Changes to a nanobody against the competence protein ComK, and what they do to predicted binding

The target is the competence protein ComK from Amedibacillus dolichus, possibly one domain of it, and the binder is a nanobody.

Target sequence: MIYWIKSSDYQTSAIIMKKEGSVKLENMSPLQFLDAWCLEYGSTYEGRKRALQKHLQITQKVPILISEQTKDFMFPTCAIHCEGCIWINYRFVEEVKRKEAKTLVRFFDDSVLLLDTDIRSIRRELKICERYLAFLRFA
Starting nanobody: EVQLVESGGGLVQAGGSLRLSCVASGIGANLNFMAWYRQPPGNERDWVATILNGLIKYADSVKGRFTVSRDNAKNTLYLQMNSLEPEDTATYYCWDIMRDIWGQGTLVTVSS

Predicted starting complex, target first:
Amino acid sequence: MIYWIKSSDYQTSAIIMKKEGSVKLENMSPLQFLDAWCLEYGSTYEGRKRALQKHLQITQKVPILISEQTKDFMFPTCAIHCEGCIWINYRFVEEVKRKEAKTLVRFFDDSVLLLDTDIRSIRRELKICERYLAFLRFA
Amino acid sequence: EVQLVESGGGLVQAGGSLRLSCVASGIGANLNFMAWYRQPPGNERDWVATILNGLIKYADSVKGRFTVSRDNAKNTLYLQMNSLEPEDTATYYCWDIMRDIWGQGTLVTVSS
């Protein structure tokens, strides 16, 4: 169960936060990992991105539905080329709230992620994920 | 549950070669997201190589000498180690990244 992914080493490597703790993928960027993860379910990062963009008319910060089967759904906190971008798995988000000047994301196991990203931006991404799942169910 | 079993370690002279195997078994086992790590005596585990659905990356210290490959029919990941040096002496582990499961390790000793 992957909760979030961020870049390290100037976007050349990835840190993956799982239920058991974080792991580092040496010389594998977040986008390379996401693409490989999409391939496991018969698509690509770009294919998933374009599908959502066409259906919901979203042009930036596009969430990636990894699998309709597992419901793993990764959304970025900012522009994907930004070093501070974190990919969060919508599947495991329980609550998002303000904490002082930051945004707190709480997962189902009560683990937390504290973000500099404005809470409205995170809520926008959550709504996009909800809209896309609803679209796929009811078209 | 997925299990990983490494084999093929042993004593080899410097300049020699070994091929390590990592056999994955159990429900849901696959080789799509795997890595090789090694732990030199008295040290931390060091990254050796990663494979993500055909994308393969190597640590600089092993590039050109080590090769990762898969036999999906046998559910086996391989690490071919050539031009071995005493500094390659370590216990070698395979790792299932998505399941966060490690094998028991196989010891490689490179003598001068």

Every structure and every verdict on binding below is computed; nothing here has been measured. Residues are numbered sequentially along each chain, and "the parent" always means the best design so far.

The first candidate carries M98F. Met98 sits in CDR3 of the nanobody, where its flexible, greasy side chain lies against target residues Ile2, Phe33 and Trp37. With phenylalanine there instead, predicted affinity falls a long way, and the parent is kept. The model no longer places residue 98 reliably against the target. Phenylalanine is just as hydrophobic but stiffer and differently shaped, so it may not fit the space that methionine fills in this version of the loop.

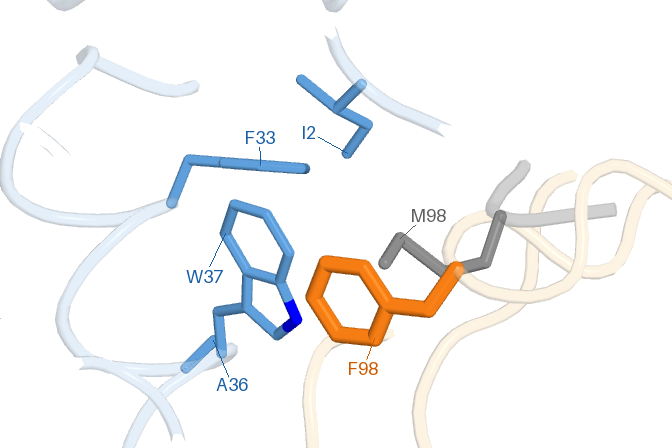
M98F in close-up, with the old side chain in gray, the new one in orange and target residues Ile2, Phe33, Ala36 and Trp37 in blue. Throughout, dashed lines are the polar contacts of just the one model drawn; the description keeps to bonds found in a majority of the models.

Next door is Ile97, also in CDR3. Its side chain rests on target Leu25, while its backbone hydrogen-bonds to target Lys18. The swap is I97F, made alone. Predicted affinity falls, though less drastically than for the previous candidate, and the parent stands. The contacts don't explain this: the backbone bond survives, Leu25 is still covered, and the new ring also reaches target Phe33. More contact on paper is not always a better predicted binder.

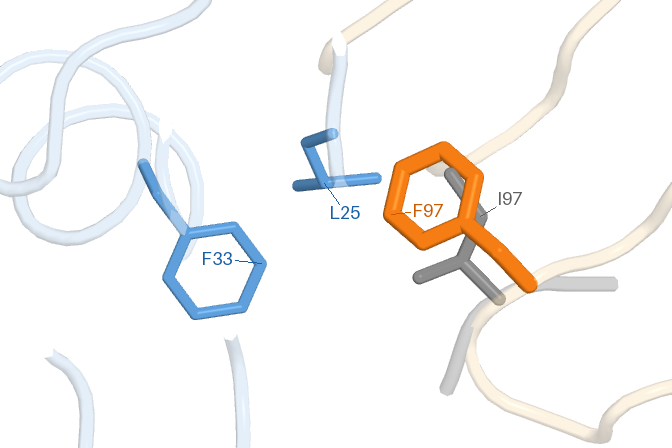
I97F in close-up, with target residues Leu25 and Phe33.

N32K moves to CDR1. Asn32 lies at the edge of the interface and makes only slight contact with target Glu40. Lysine brings a positive charge toward that acidic residue, which looks sensible on charge grounds. Predicted affinity hardly moves, so the parent is retained. Lys32 still makes only slight contact with Glu40, which probably means that the opposite charges are not used to much effect. Elsewhere, the nanobody's Lys57 picks up a hydrogen bond to target Gln32.

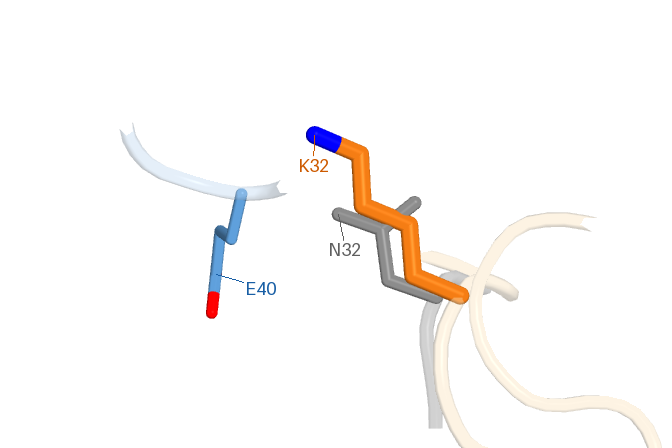
N32K in close-up, with target residue Glu40.

Now a triple swap, F33Y/I56V/Y58E. The nanobody's Phe33, in CDR1, is a central contact, lying against target Phe33, Ala36, Trp37 and Glu40. Ile56 and Tyr58, both in CDR2, only graze target Met28 and Asn27. Together the three changes send predicted affinity down sharply, and none is carried forward. None of the new side chains has a dependable position at the interface. One plausible cause is the polar hydroxyl that tyrosine adds in a mostly hydrophobic contact, but the three swaps arrive together and can't be separated.

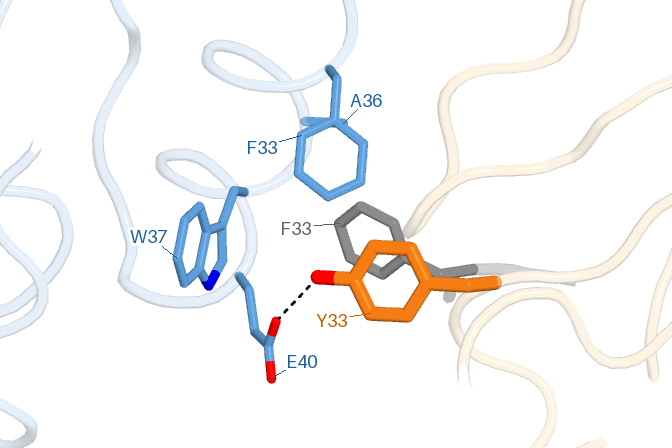
F33Y in close-up, with target residues Phe33, Ala36, Trp37 and Glu40.

M98A returns to Met98 and its contacts with target Ile2, Phe33 and Trp37, this time cutting the side chain down to a single methyl group. Predicted affinity drops steeply again, and the parent remains. The model gives no trustworthy placement for the alanine. The likely reason is lost size: alanine is too small to fill the space methionine occupies among those hydrophobic residues.

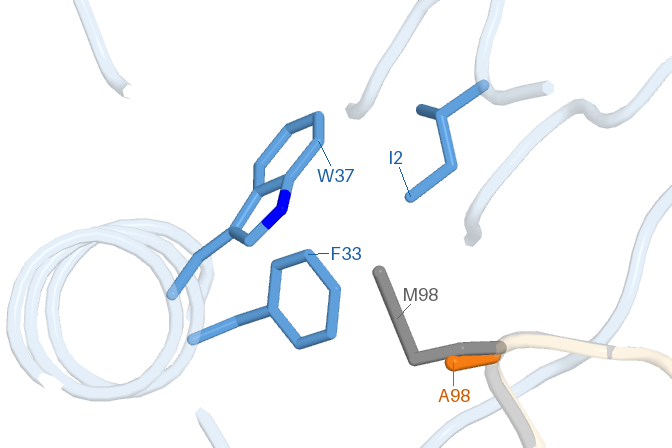
M98A in close-up, the variant laid onto the earlier design's pose, with target residues Ile2, Phe33 and Trp37.

The following candidate is N32G/T50L/N53D. Asn32 has its slight contact with target Glu40; Thr50, in CDR2, touches target Met28; and Asn53, also in CDR2, uses its side chain to hydrogen-bond to the backbone of target Ala36. Predicted affinity falls heavily, and all three swaps are dropped. The model can't settle any of the three new residues at the interface. N53D may contribute, since it places a negative charge in a region of the target that already holds Glu40, but the trial doesn't isolate it.

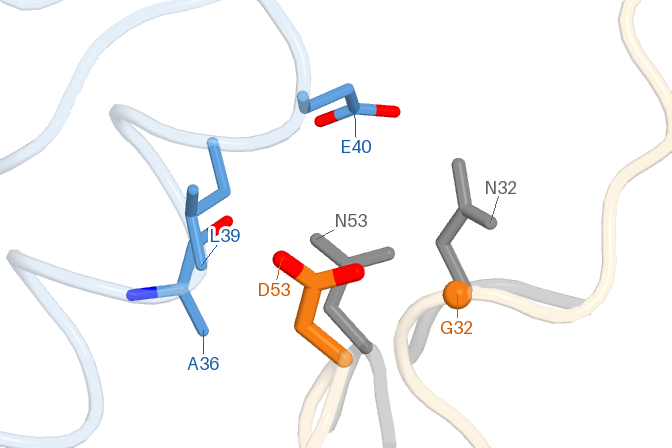
N53D and N32G in close-up, the variant laid onto the earlier design's pose, with target residues Ala36, Leu39 and Glu40.

N53P/I97F/D100N brings back I97F with two companions. Asn53 and Ile97 have the contacts described above. Asp100, in CDR3, touches target Lys18 but also sits close to target Glu20, which carries the same negative charge. Predicted affinity rises by a large margin, and this candidate becomes the new parent, so all three swaps carry forward. Pro53 now rests on target Ala36 in place of the hydrogen bond, Phe97 covers target Leu25 and Phe33 and keeps its backbone bond to Lys18, and Asn100 only brushes Lys18 and Val23. Met98 gains a backbone bond to Lys18 as well. Relief of the repulsion between Asp100 and Glu20 is a reasonable inference. As I97F alone lowers the prediction, the gain must depend on one or both of the other swaps, but which one is unresolved.

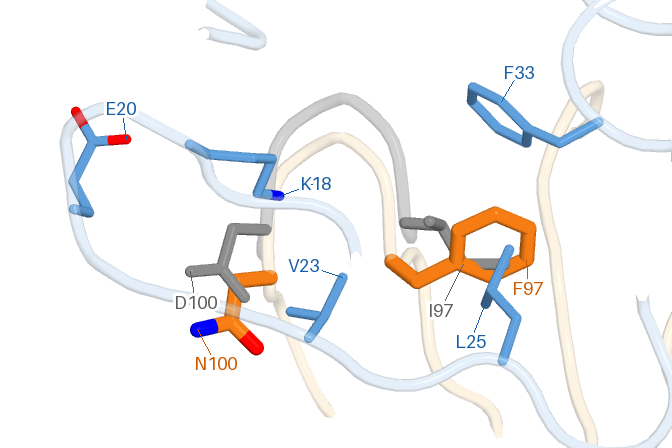
I97F and D100N in close-up, with target residues Lys18, Glu20, Val23, Leu25 and Phe33.

On this parent comes F33A/T50I/M98F. The nanobody's Phe33 still covers target Phe33, Ala36, Trp37 and Glu40, Thr50 touches Met28, and Met98 lies on Ile2 and Phe33 with its backbone bonded to Lys18. Predicted affinity falls, and the parent holds. Ala33 has no lasting contact with the target, Ile50 shifts to Leu25, and Phe98 sits on target Phe33 and Trp37. The loss of the large ring at position 33 probably costs the most, though the bundle can't prove it.

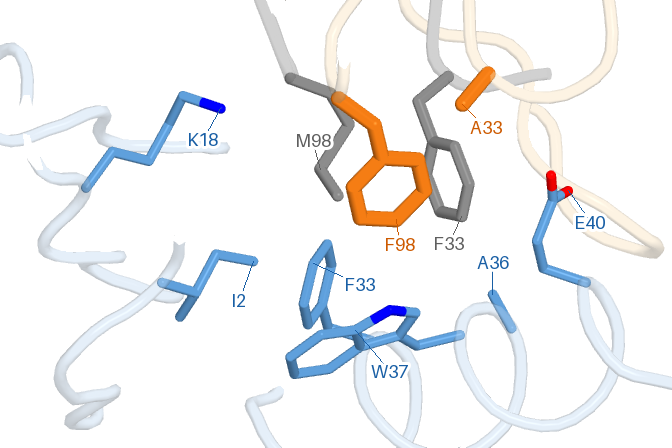
M98F and F33A in close-up, with target residues Ile2, Lys18, Phe33, Ala36, Trp37 and Glu40.

L52A/P53N/N100D undoes two of the carried swaps and adds one in CDR2. Leu52 rests on target Met28 and Ala36, Pro53 also covers Ala36, and Asn100 has its light contact with Lys18 and Val23. The combination lowers predicted affinity, so the parent keeps Leu52, Pro53 and Asn100. Ala52 retains only Met28, Asn53 regains its hydrogen bond to the backbone of Ala36, and Asp100 is again close to Glu20. The returning like charge is a likely contributor, alongside the trimmed leucine.

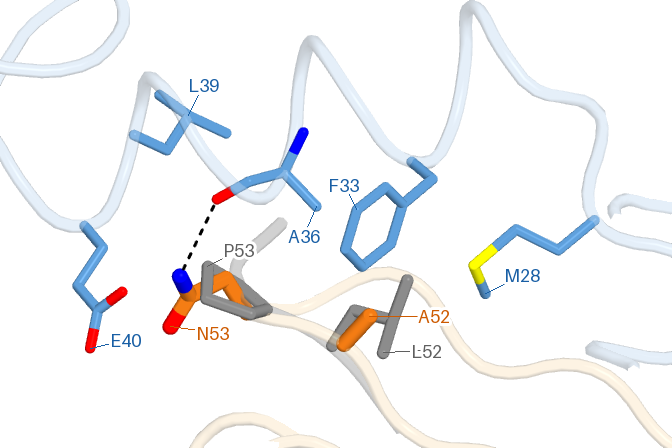
P53N and L52A in close-up, with target residues Met28, Phe33, Ala36, Leu39 and Glu40.

M34L is a single swap in CDR1, at a residue with no steady contact with the target. Predicted affinity falls, and Met34 stays. Leu34 doesn't touch the target either, so the contacts give no explanation. An indirect effect through the nanobody's own packing is possible, but nothing here shows it.

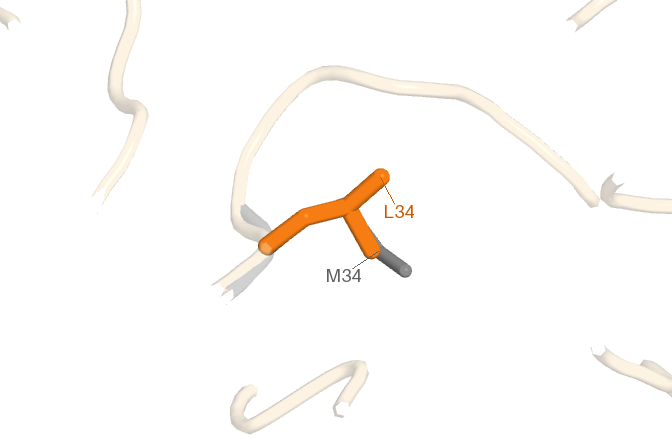
M34L in close-up, with no target residue near enough to be drawn.

L55Y is in CDR2, where Leu55 sits against target Met28 and Gln32. Here predicted affinity rises, and Tyr55 joins the parent. The new side chain still covers Met28 and Gln32, extends to Asp35 and Ala36, and hydrogen-bonds to Asp35. Tyrosine probably suits this spot because it combines a broad ring with a polar hydroxyl, next to a target surface that is itself part greasy and part polar.

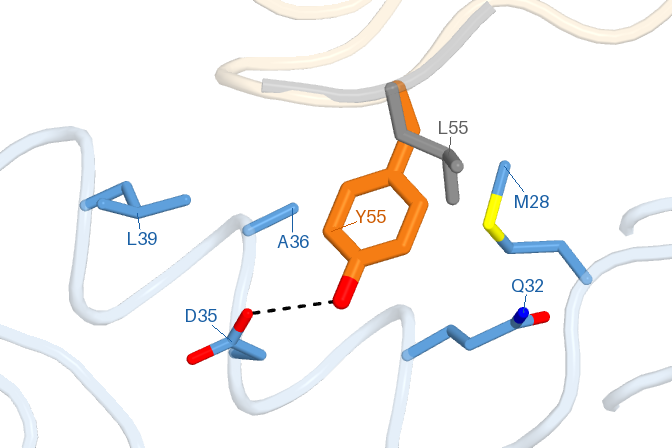
L55Y in close-up, with target residues Met28, Gln32, Asp35, Ala36 and Leu39.

The next bundle is N32D/F33M/R99Y. In the current parent Asn32 hydrogen-bonds to target Glu40, the nanobody's Phe33 has its usual four contacts, and Arg99, in CDR3, just grazes Lys18. Predicted affinity falls far, and the parent is unchanged. Asp32 now sets a negative charge near Glu40, Met33 keeps target Phe33 and Trp37 but loses Ala36 and Glu40, and Tyr99 grazes Lys18 much as arginine did. Repulsion at position 32 is a fair suspect, but the smaller footprint at 33 could matter as much.

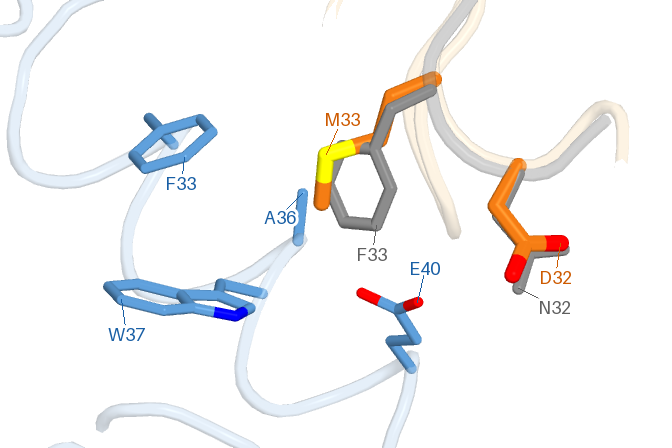
F33M and N32D in close-up, with target residues Phe33, Ala36, Trp37 and Glu40.

G54Y puts a large aromatic side chain in CDR2 where Gly54 has none, beside Tyr55 and just within reach of target Leu39. Predicted affinity plunges, and glycine stays. Tyr54 gets no reliable position in the model. The simplest inference is bulk: there may be no room for a big side chain here.

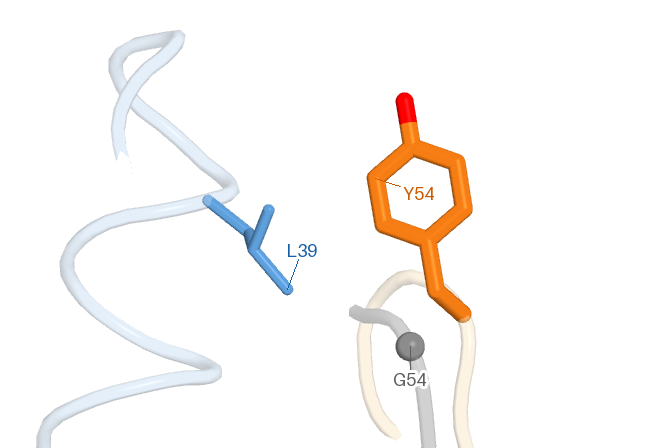
G54Y in close-up, with target residue Leu39.

M98F comes up again, now alone on a parent that carries Pro53, Tyr55, Phe97 and Asn100. Met98 touches target Ile2, Phe33 and Trp37, with its backbone bonded to Lys18. This time predicted affinity rises, and Phe98 is carried forward. It lies on Ile2 and Trp37, giving up the contact with target Phe33 and its own bond to Lys18, while Asn32, Leu52 and Lys57 gain contacts with Glu40, Phe33 and Asn27 of the target. An aromatic ring suits these hydrophobic neighbors, and the altered surroundings presumably let it fit.

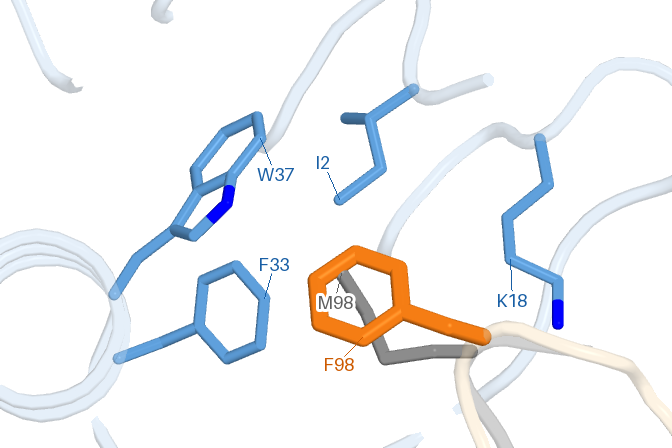
M98F in close-up on the later parent, with target residues Ile2, Lys18, Phe33 and Trp37.

N32S trims Asn32, which both hydrogen-bonds to target Glu40 and rests against it. Predicted affinity stays about level, and the parent keeps asparagine. Ser32 holds the hydrogen bond but loses the broader contact, while Pro53 picks up Glu40. A small polar group seems to be enough at this position.

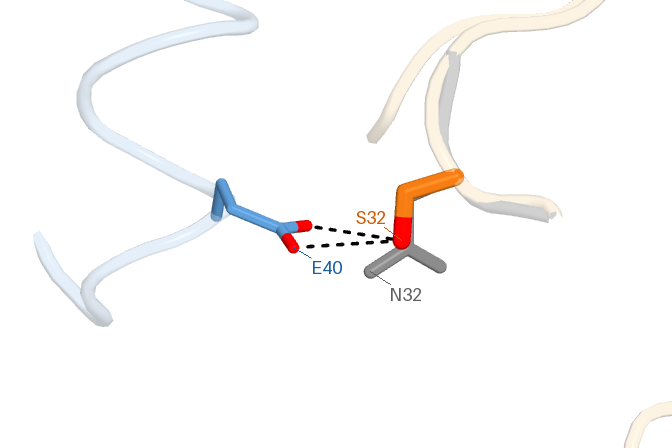
N32S in close-up, with target residue Glu40.

The best design overall is therefore the parent with N53P, L55Y, I97F, M98F and D100N, and its predicted affinity is far above that of the starting nanobody.

Final nanobody: EVQLVESGGGLVQAGGSLRLSCVASGIGANLNFMAWYRQPPGNERDWVATILPGYIKYADSVKGRFTVSRDNAKNTLYLQMNSLEPEDTATYYCWDFFRNIWGQGTLVTVSS

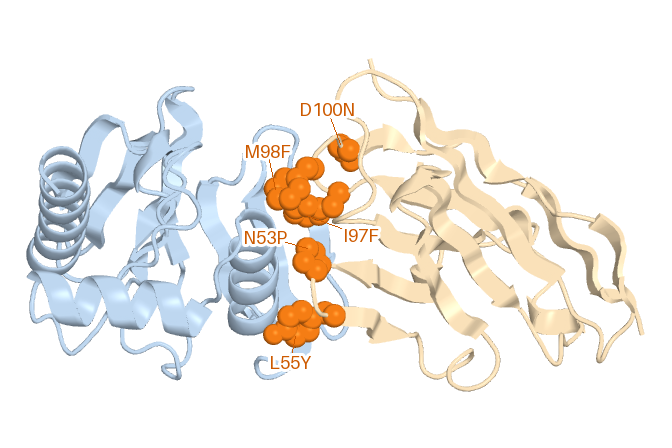
The whole final complex, with the target in pale blue, the nanobody in pale orange and the side chains that differ from the start shown as orange spheres.

What does this target want from a binder? The predictions favor a hydrophobic core with acid-aware edges. In CDR3, position 98 needs a sizeable hydrophobic side chain against target Ile2 and Trp37: alanine fails, and phenylalanine helps only once its surroundings have changed. Position 97 accepts phenylalanine over Lys18, Leu25 and Phe33, but again only in the right company. In CDR1, a phenylalanine at position 33 looks best kept, since tyrosine, alanine and methionine all appear in losing candidates, though always with other swaps. In CDR2, tyrosine at 55 is the clearest single gain, reaching Asp35, while 54 should stay glycine. Proline at 53 belongs to a winning combination, but its own share is unknown.

Around the rim, avoid adding negative charge near target Glu20 and Glu40. Asparagine at 100 and a small neutral polar residue at 32 fit that pattern, although the acidic versions were only tested within bundles. Finally, retest a rejected swap when its neighbors change, because M98F goes from a large predicted loss to a gain.